# A minibinder against a Stenotrophomonas 2'-5' RNA ligase family protein

The surface our binder covers has two parts: a loop running into a helix, and a pair of strands joined by a short turn. It belongs to a 2'-5' RNA ligase family protein from Stenotrophomonas.

Here is the target: MVLELPDPVAAAVLAIRRRYDPRLAGFPAEITVAGSSGVGPLLAGQALEPVLECMQGIVDACLPIRMRFAGLRRFASGPVTWLAPADPAPLVALHQRLAGSGLAFAPHRFEFTPHCSVCSIALDPPLQQQLLTEPVPVEAFELSRLALYAVVDGRTQLLHRAERRQTH

And here is our 67-residue starting binder: MRALELARRAARRLARRPNVRILSIQPLFTLSDGSELWALSFVRRDRRGREHRKLEVIDENSDVDFD

Backbone model:
Amino acid sequence: MVLELPDPVAAAVLAIRRRYDPRLAGFPAEITVAGSSGVGPLLAGQALEPVLECMQGIVDACLPIRMRFAGLRRFASGPVTWLAPADPAPLVALHQRLAGSGLAFAPHRFEFTPHCSVCSIALDPPLQQQLLTEPVPVEAFELSRLALYAVVDGRTQLLHRAERRQTH
Amino acid sequence: MRALELARRAARRLARRPNVRILSIQPLFTLSDGSELWALSFVRRDRRGREHRKLEVIDENSDVDFD
């Protein structure tokens, strides 16, 4: 389950991915809120309707989130380079609401660390240093779209998207 | 027909093709009418030998004749 990045920040993320990890550029620019750090993926075989109701509840209670990226980081273990939110607190609150929703998630493996990946492979040291100096998108943007994807064998398929209705 | 049986049928048809390899058939969710969603995952090689991963979501109404 992910928060989708809007343009133009999404396009900026994909441009970095194309230079350093072209395979990753084939995936949407997003911040994972369940299925990575924090609670794991939704367990297979559960009823879909409660999941969709929970998603709409999250949208209504937590979105939009105005944020910006603070810079590029790496996890202490593994090859991932990622964009860090300047203020993760609204994303942590959203994750806590999702984790407490009563939906069935795989076990918690790592502390929830909201991030947007730009490279998921190990790079040679000169190229890794070049990546860490990339101009990163610093303009503020709104997260307004929560999406549920099936992720199987390195492929994704959109199952449902929930967003805040525009006011008239 | 149940979505699992449709997914298995599709997998058997695809597996007869020399350029296709089945990766998995996995359950996703149950629906309010008691039917299920299943994922059929496979690899297809193109004419240049490059492998492309494919993911199909199957329900009881899916057309499983993939080209």

The binder's first strand makes backbone hydrogen bonds with target Gly45, Gln46 and Leu48. Its second strand meets target Asp153 in the turn, and its third lies against the stretch from Val152 to Leu159. Every structure I describe, and every gain, loss or tie, is computed rather than measured. Each round mutates the best design so far, which I call the incumbent.

Round 1. We begin with p.Ser32Gly + p.Leu55Tyr: predicted binding goes down sharply. In the incumbent, loop residue Ser32 only grazes target Glu49, while Leu55, on the third strand, rests against target Val152, Arg155, Thr156 and Gln157. The variant cannot be placed reliably on the target. Tyrosine may be too bulky, though glycine could also loosen the loop.

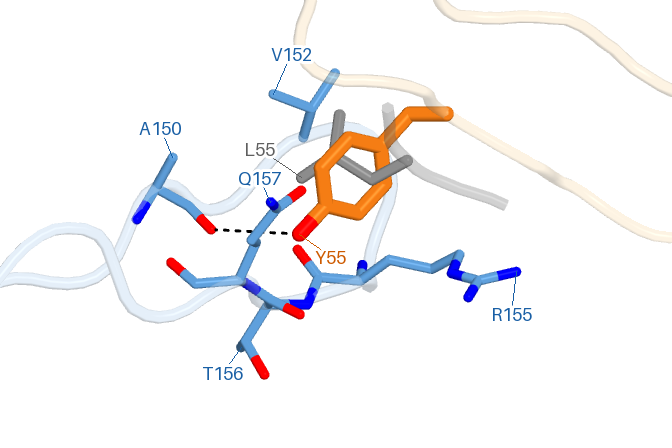
Here is p.Leu55Tyr, with the old side chain gray, the new one orange, and target Ala150, Val152, Arg155, Thr156 and Gln157 blue. In every panel, a dashed line is a polar contact in that particular model; a bond that most other predictions lack is treated as absent in the text.

Round 2. For p.Thr30Val + p.Ser41Asp + p.Lys54Tyr, the prediction is greatly weakened binding relative to the incumbent. Binder Thr30 pairs with the target's backbone, Ser41 hydrogen-bonds to target Asp153, and Lys54 brushes target Arg155. No dependable complex emerges after the change. I suspect repulsion between the new aspartate and Asp153, but that mutation is not tested alone.

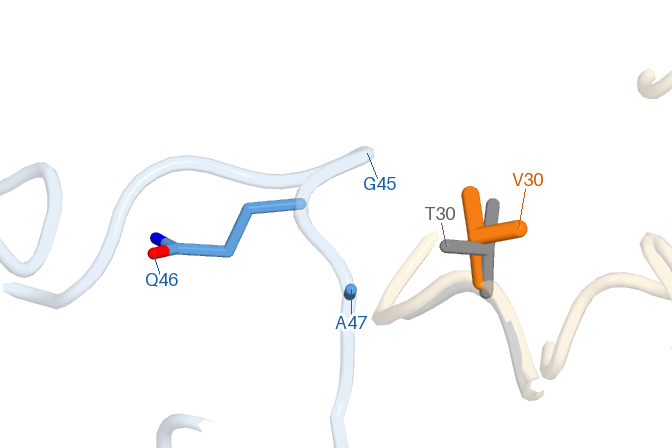
We see p.Thr30Val beside target Gly45, Gln46 and Ala47.

Round 3. Carrying p.Leu28Ser + p.Leu31Phe + p.Leu55Val, the binder is expected to underperform the incumbent badly. The three leucines cover target Ala150, Leu48 and the patch around Val152, respectively, and the variant finds no convincing position. Shortening two of them plausibly removes useful nonpolar packing.

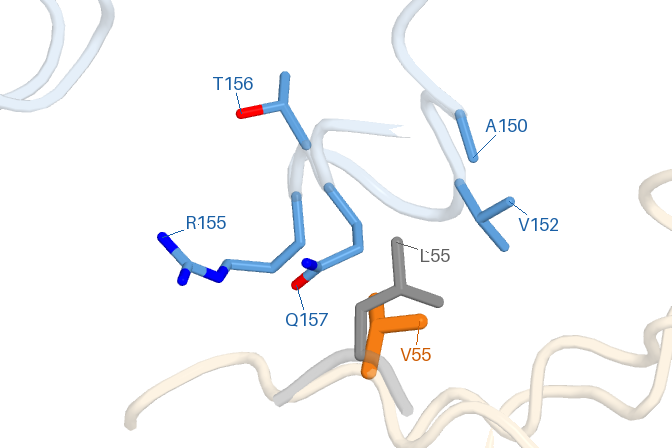
Overlaid on the earlier pose, p.Leu55Val appears with target Ala150, Val152 and Arg155 to Gln157.

Round 4. With p.Thr30Asn + p.Phe42Tyr + p.Val64Thr, the design ranks alongside the incumbent in predicted binding. Binder Asn30 keeps the backbone bonds to target Gln46 and Leu48 and adds a hydrogen bond to the backbone of Gly45. The other two positions make no lasting target contact. We see no net benefit, so the starting design stays.

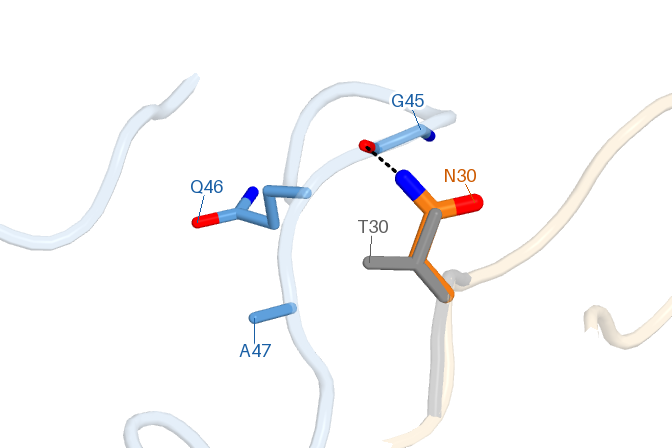
This is p.Thr30Asn next to target Gly45, Gln46 and Ala47.

Round 5. Now p.Pro27Lys + p.Leu55Met: computed binding goes down. On the first strand, Pro27 hardly reaches target Ala44, whereas lysine lies against Gly45. Binder Met55 keeps the leucine's partners and adds target Ala150. These added contacts do not explain the loss; perhaps the more flexible residues cost more to hold still.

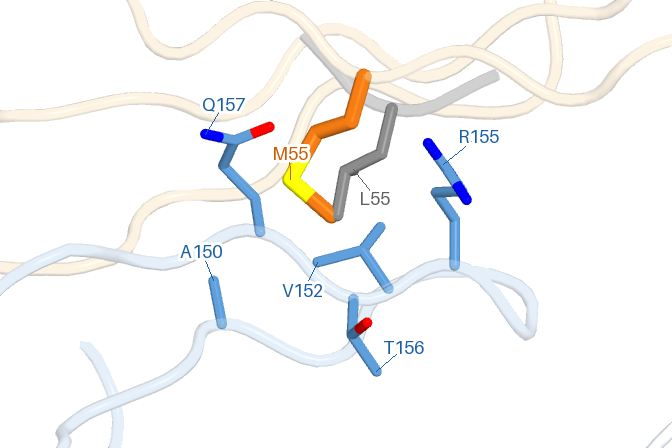
Target Ala150, Val152 and Arg155 to Gln157 surround p.Leu55Met.

Round 6. The mutation is p.Gln26Phe, and the modelled binding is far weaker than the incumbent's. First-strand Gln26 only skims target Val152 and Asp153, yet with phenylalanine the docking becomes uncertain. A large nonpolar ring may fit poorly beside this charged turn.

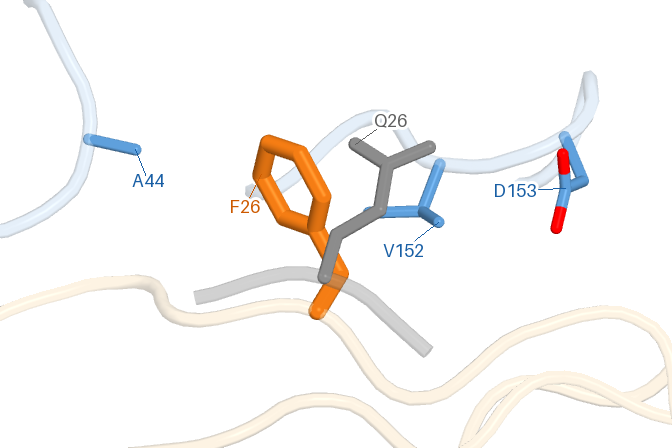
We see p.Gln26Phe with target Ala44, Val152 and Asp153.

Round 7. Given p.Leu4Lys + p.Ser41Thr, the design is predicted to outbind the incumbent. Binder Thr41 retains serine's hydrogen bond and packing with target Asp153 and also reaches Val152. Threonine keeps the hydroxyl and adds a methyl group, which should suit a neighboring valine. Position 4, on the binder's first helix, has no stable target contact but could still contribute. Both mutations carry forward.

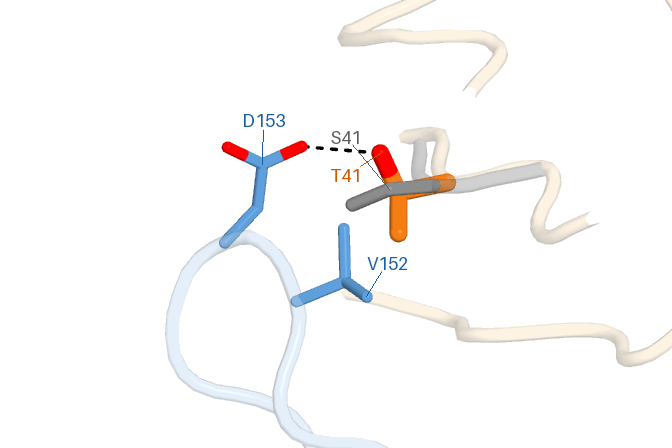
Here p.Ser41Thr sits by target Val152 and Asp153.

Round 8. With p.Leu28Phe, predicted binding ranks far below the incumbent's. Binder Leu28 makes a backbone bond to target Gly45 and sets its side chain against Ala150. Phenylalanine leaves no trustworthy arrangement, suggesting that a rigid ring does not fit where leucine does.

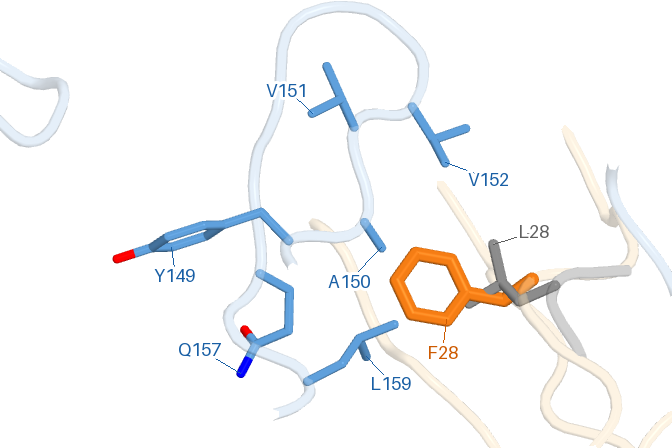
On the earlier pose, p.Leu28Phe is drawn with target Tyr149 to Val152, Gln157 and Leu159.

Round 9. Take p.Phe42Arg: predicted binding goes up. Neither residue at this second-strand position holds a contact with the target, although binder Gln26 now settles against target Val152. The effect is presumably indirect, perhaps through the binder's own sheet. Arg42 joins the incumbent.

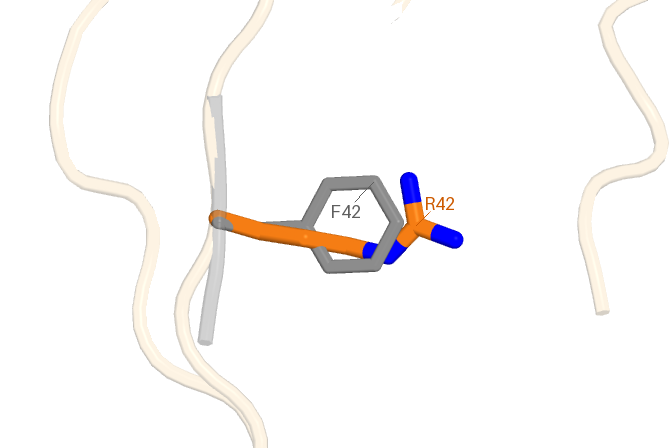
This shows p.Phe42Arg, with no target residue near enough to draw.

Round 10. For p.Ser24Arg + p.Arg53Phe + p.Leu55Trp, the computed call is much weaker binding than the incumbent's. Binder Ser24 hydrogen-bonds to target Asp153, while Arg53 bonds to that residue's backbone and lies along Arg155. The variant has no credible binding mode. Disrupting those polar contacts could be responsible, as could crowding tryptophan into the Leu55 site.

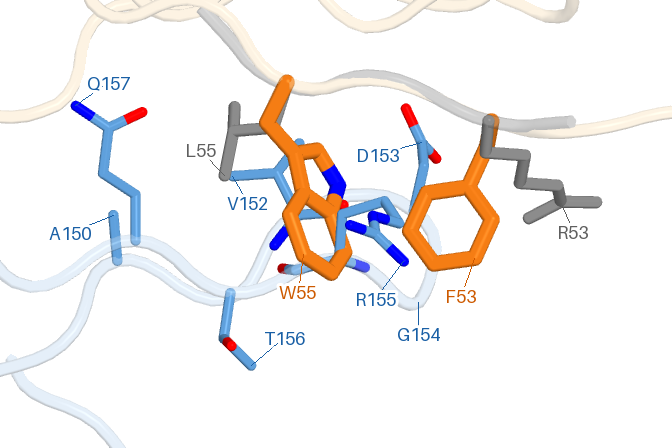
Laid onto the earlier pose, p.Arg53Phe + p.Leu55Trp appears with target Ala150 and Val152 to Gln157.

Round 11. With p.Ser32Ala + p.Ser62Thr + p.Val64Thr included, the design is expected to outbind the incumbent. All three sit in binder loops. By now Ser32 hydrogen-bonds to target Glu49 and presses against it, whereas alanine scarcely touches it. Positions 62 and 64 make no persistent target contact before or after. The contacts leave this gain unexplained, and all three mutations carry forward.

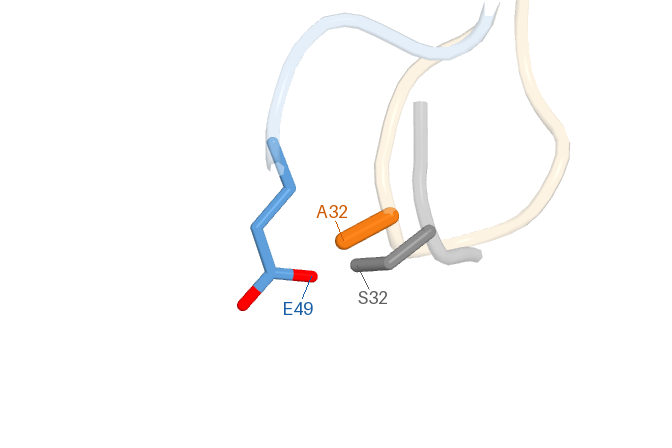
Here is p.Ser32Ala beside target Glu49.

Round 12. With p.Pro18Gly + p.Leu23Ile + p.Thr41Ile, modelled binding falls far below the incumbent's. Binder Ile41 still meets target Val152 and Asp153 but lacks the hydrogen-bonding hydroxyl. Asp153 also loses its packing with binder position 23, its bond to Ser24 and its backbone bond to Arg53. A new salt bridge from Arg53 to Asp153, and contact between binder Leu28 and target Leu159, do not compensate. The disrupted network is a plausible cause, though glycine at loop position 18, which holds no target contact, might loosen the fold.

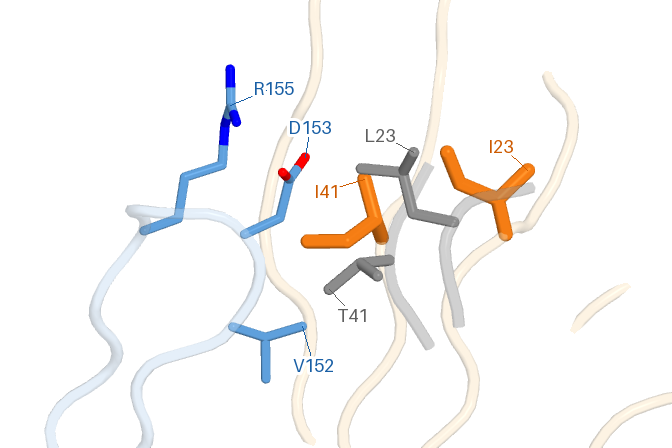
We see p.Leu23Ile + p.Thr41Ile with target Val152, Asp153 and Arg155.

Round 13. Consider p.Ala39Met + p.Leu55Tyr: predicted binding drops steeply. Second-strand Ala39 lightly touches target Val152, which binder Leu55 also covers. Both replacements are larger, and the complex is no longer modelled with confidence, so I infer crowding around that valine.

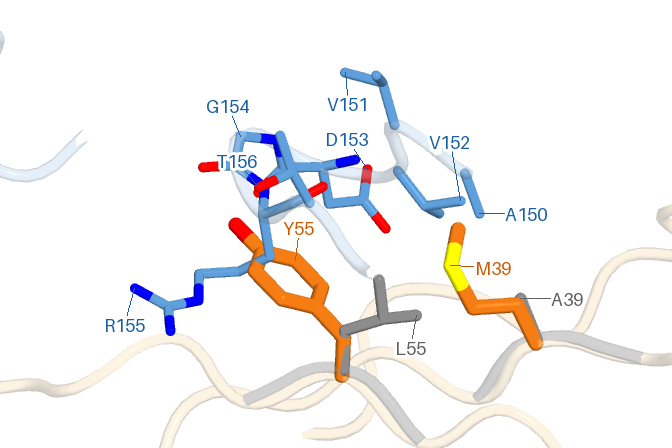
Superimposed on the earlier pose, p.Ala39Met + p.Leu55Tyr is shown with target Ala150 to Thr156.

Round 14. The mutations are p.Leu37Lys + p.Thr41Glu, and predicted binding is severely weakened relative to the incumbent. Second-strand Leu37 only brushes target Leu48, while Thr41 hydrogen-bonds to target Asp153. The variant has no reliable placement. As in round 2, an acid beside Asp153 may be repelled, but again it does not come alone.

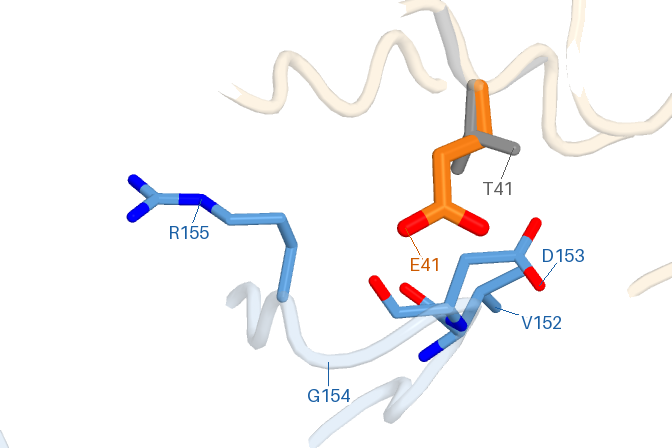
Set on the earlier pose, p.Thr41Glu appears beside target Val152 to Arg155.

Round 15. Carrying p.Phe29Ile, the binder is expected to fall far short of the incumbent. First-strand Phe29 touches target Leu42, Gln46, Leu48, Leu148 and Leu159, bridging both parts of the site. Isoleucine gives no convincing complex. It is hydrophobic too, but probably lacks the reach to span this leucine-rich patch.

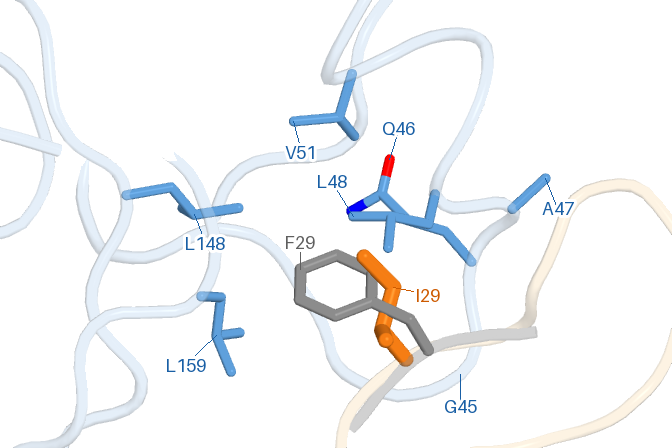
In the earlier pose, p.Phe29Ile is drawn with target Gly45 to Leu48, Val51, Leu148 and Leu159.

Round 16. With p.Phe29Met + p.Arg53Lys + p.Val57Gln, computed binding ranks far beneath the incumbent's. The binder gives up its bridging ring, the arginine that bonds to the target's turn, and a valine lying against target Gln157 and Leu159. Its position becomes uncertain, and any of these losses might be responsible.

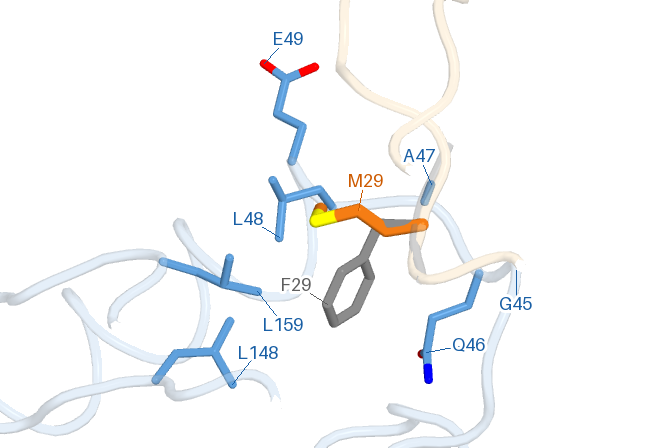
Mapped onto the earlier pose, p.Phe29Met is shown with target Gly45 to Glu49, Leu148 and Leu159.

The best design is therefore the one from round 11, carrying p.Leu4Lys + p.Ser32Ala + p.Ser41Thr + p.Phe42Arg + p.Ser62Thr + p.Val64Thr. It is predicted to bind far better than the start, with a confidently modelled interface.

Its sequence is: MRAKELARRAARRLARRPNVRILSIQPLFTLADGSELWALTRVRRDRRGREHRKLEVIDENTDTDFD

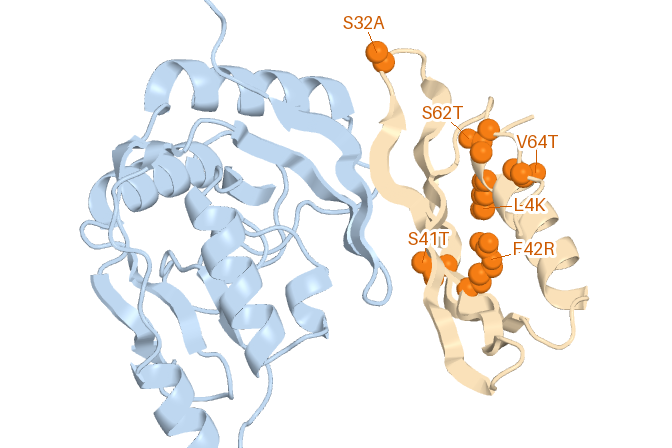
The whole complex shows the target in pale blue and the binder in pale orange, with side chains that differ from the start as orange spheres.

So what does this target want? The predictions favor a binder strand whose positions 28 and 30 pair with the backbone of target Gly45, Gln46 and Leu48. They favor leucine at 28 and phenylalanine at 29, where even the hydrophobic swaps tried alone cost heavily. Binder Leu31, Leu55 and Val57 complete the nonpolar packing.

Around target Asp153, they favor hydrogen-bond donors: binder Ser24, Arg53 and a small hydroxyl-bearing residue at 41, threonine in the best design. Outside the contact surface, arginine is preferred to phenylalanine at 42.

They argue against phenylalanine at 26 or 28 and isoleucine at 29. With less certainty, because those mutations come in combinations, they also argue against an acid or isoleucine at 41 and against replacing Leu55.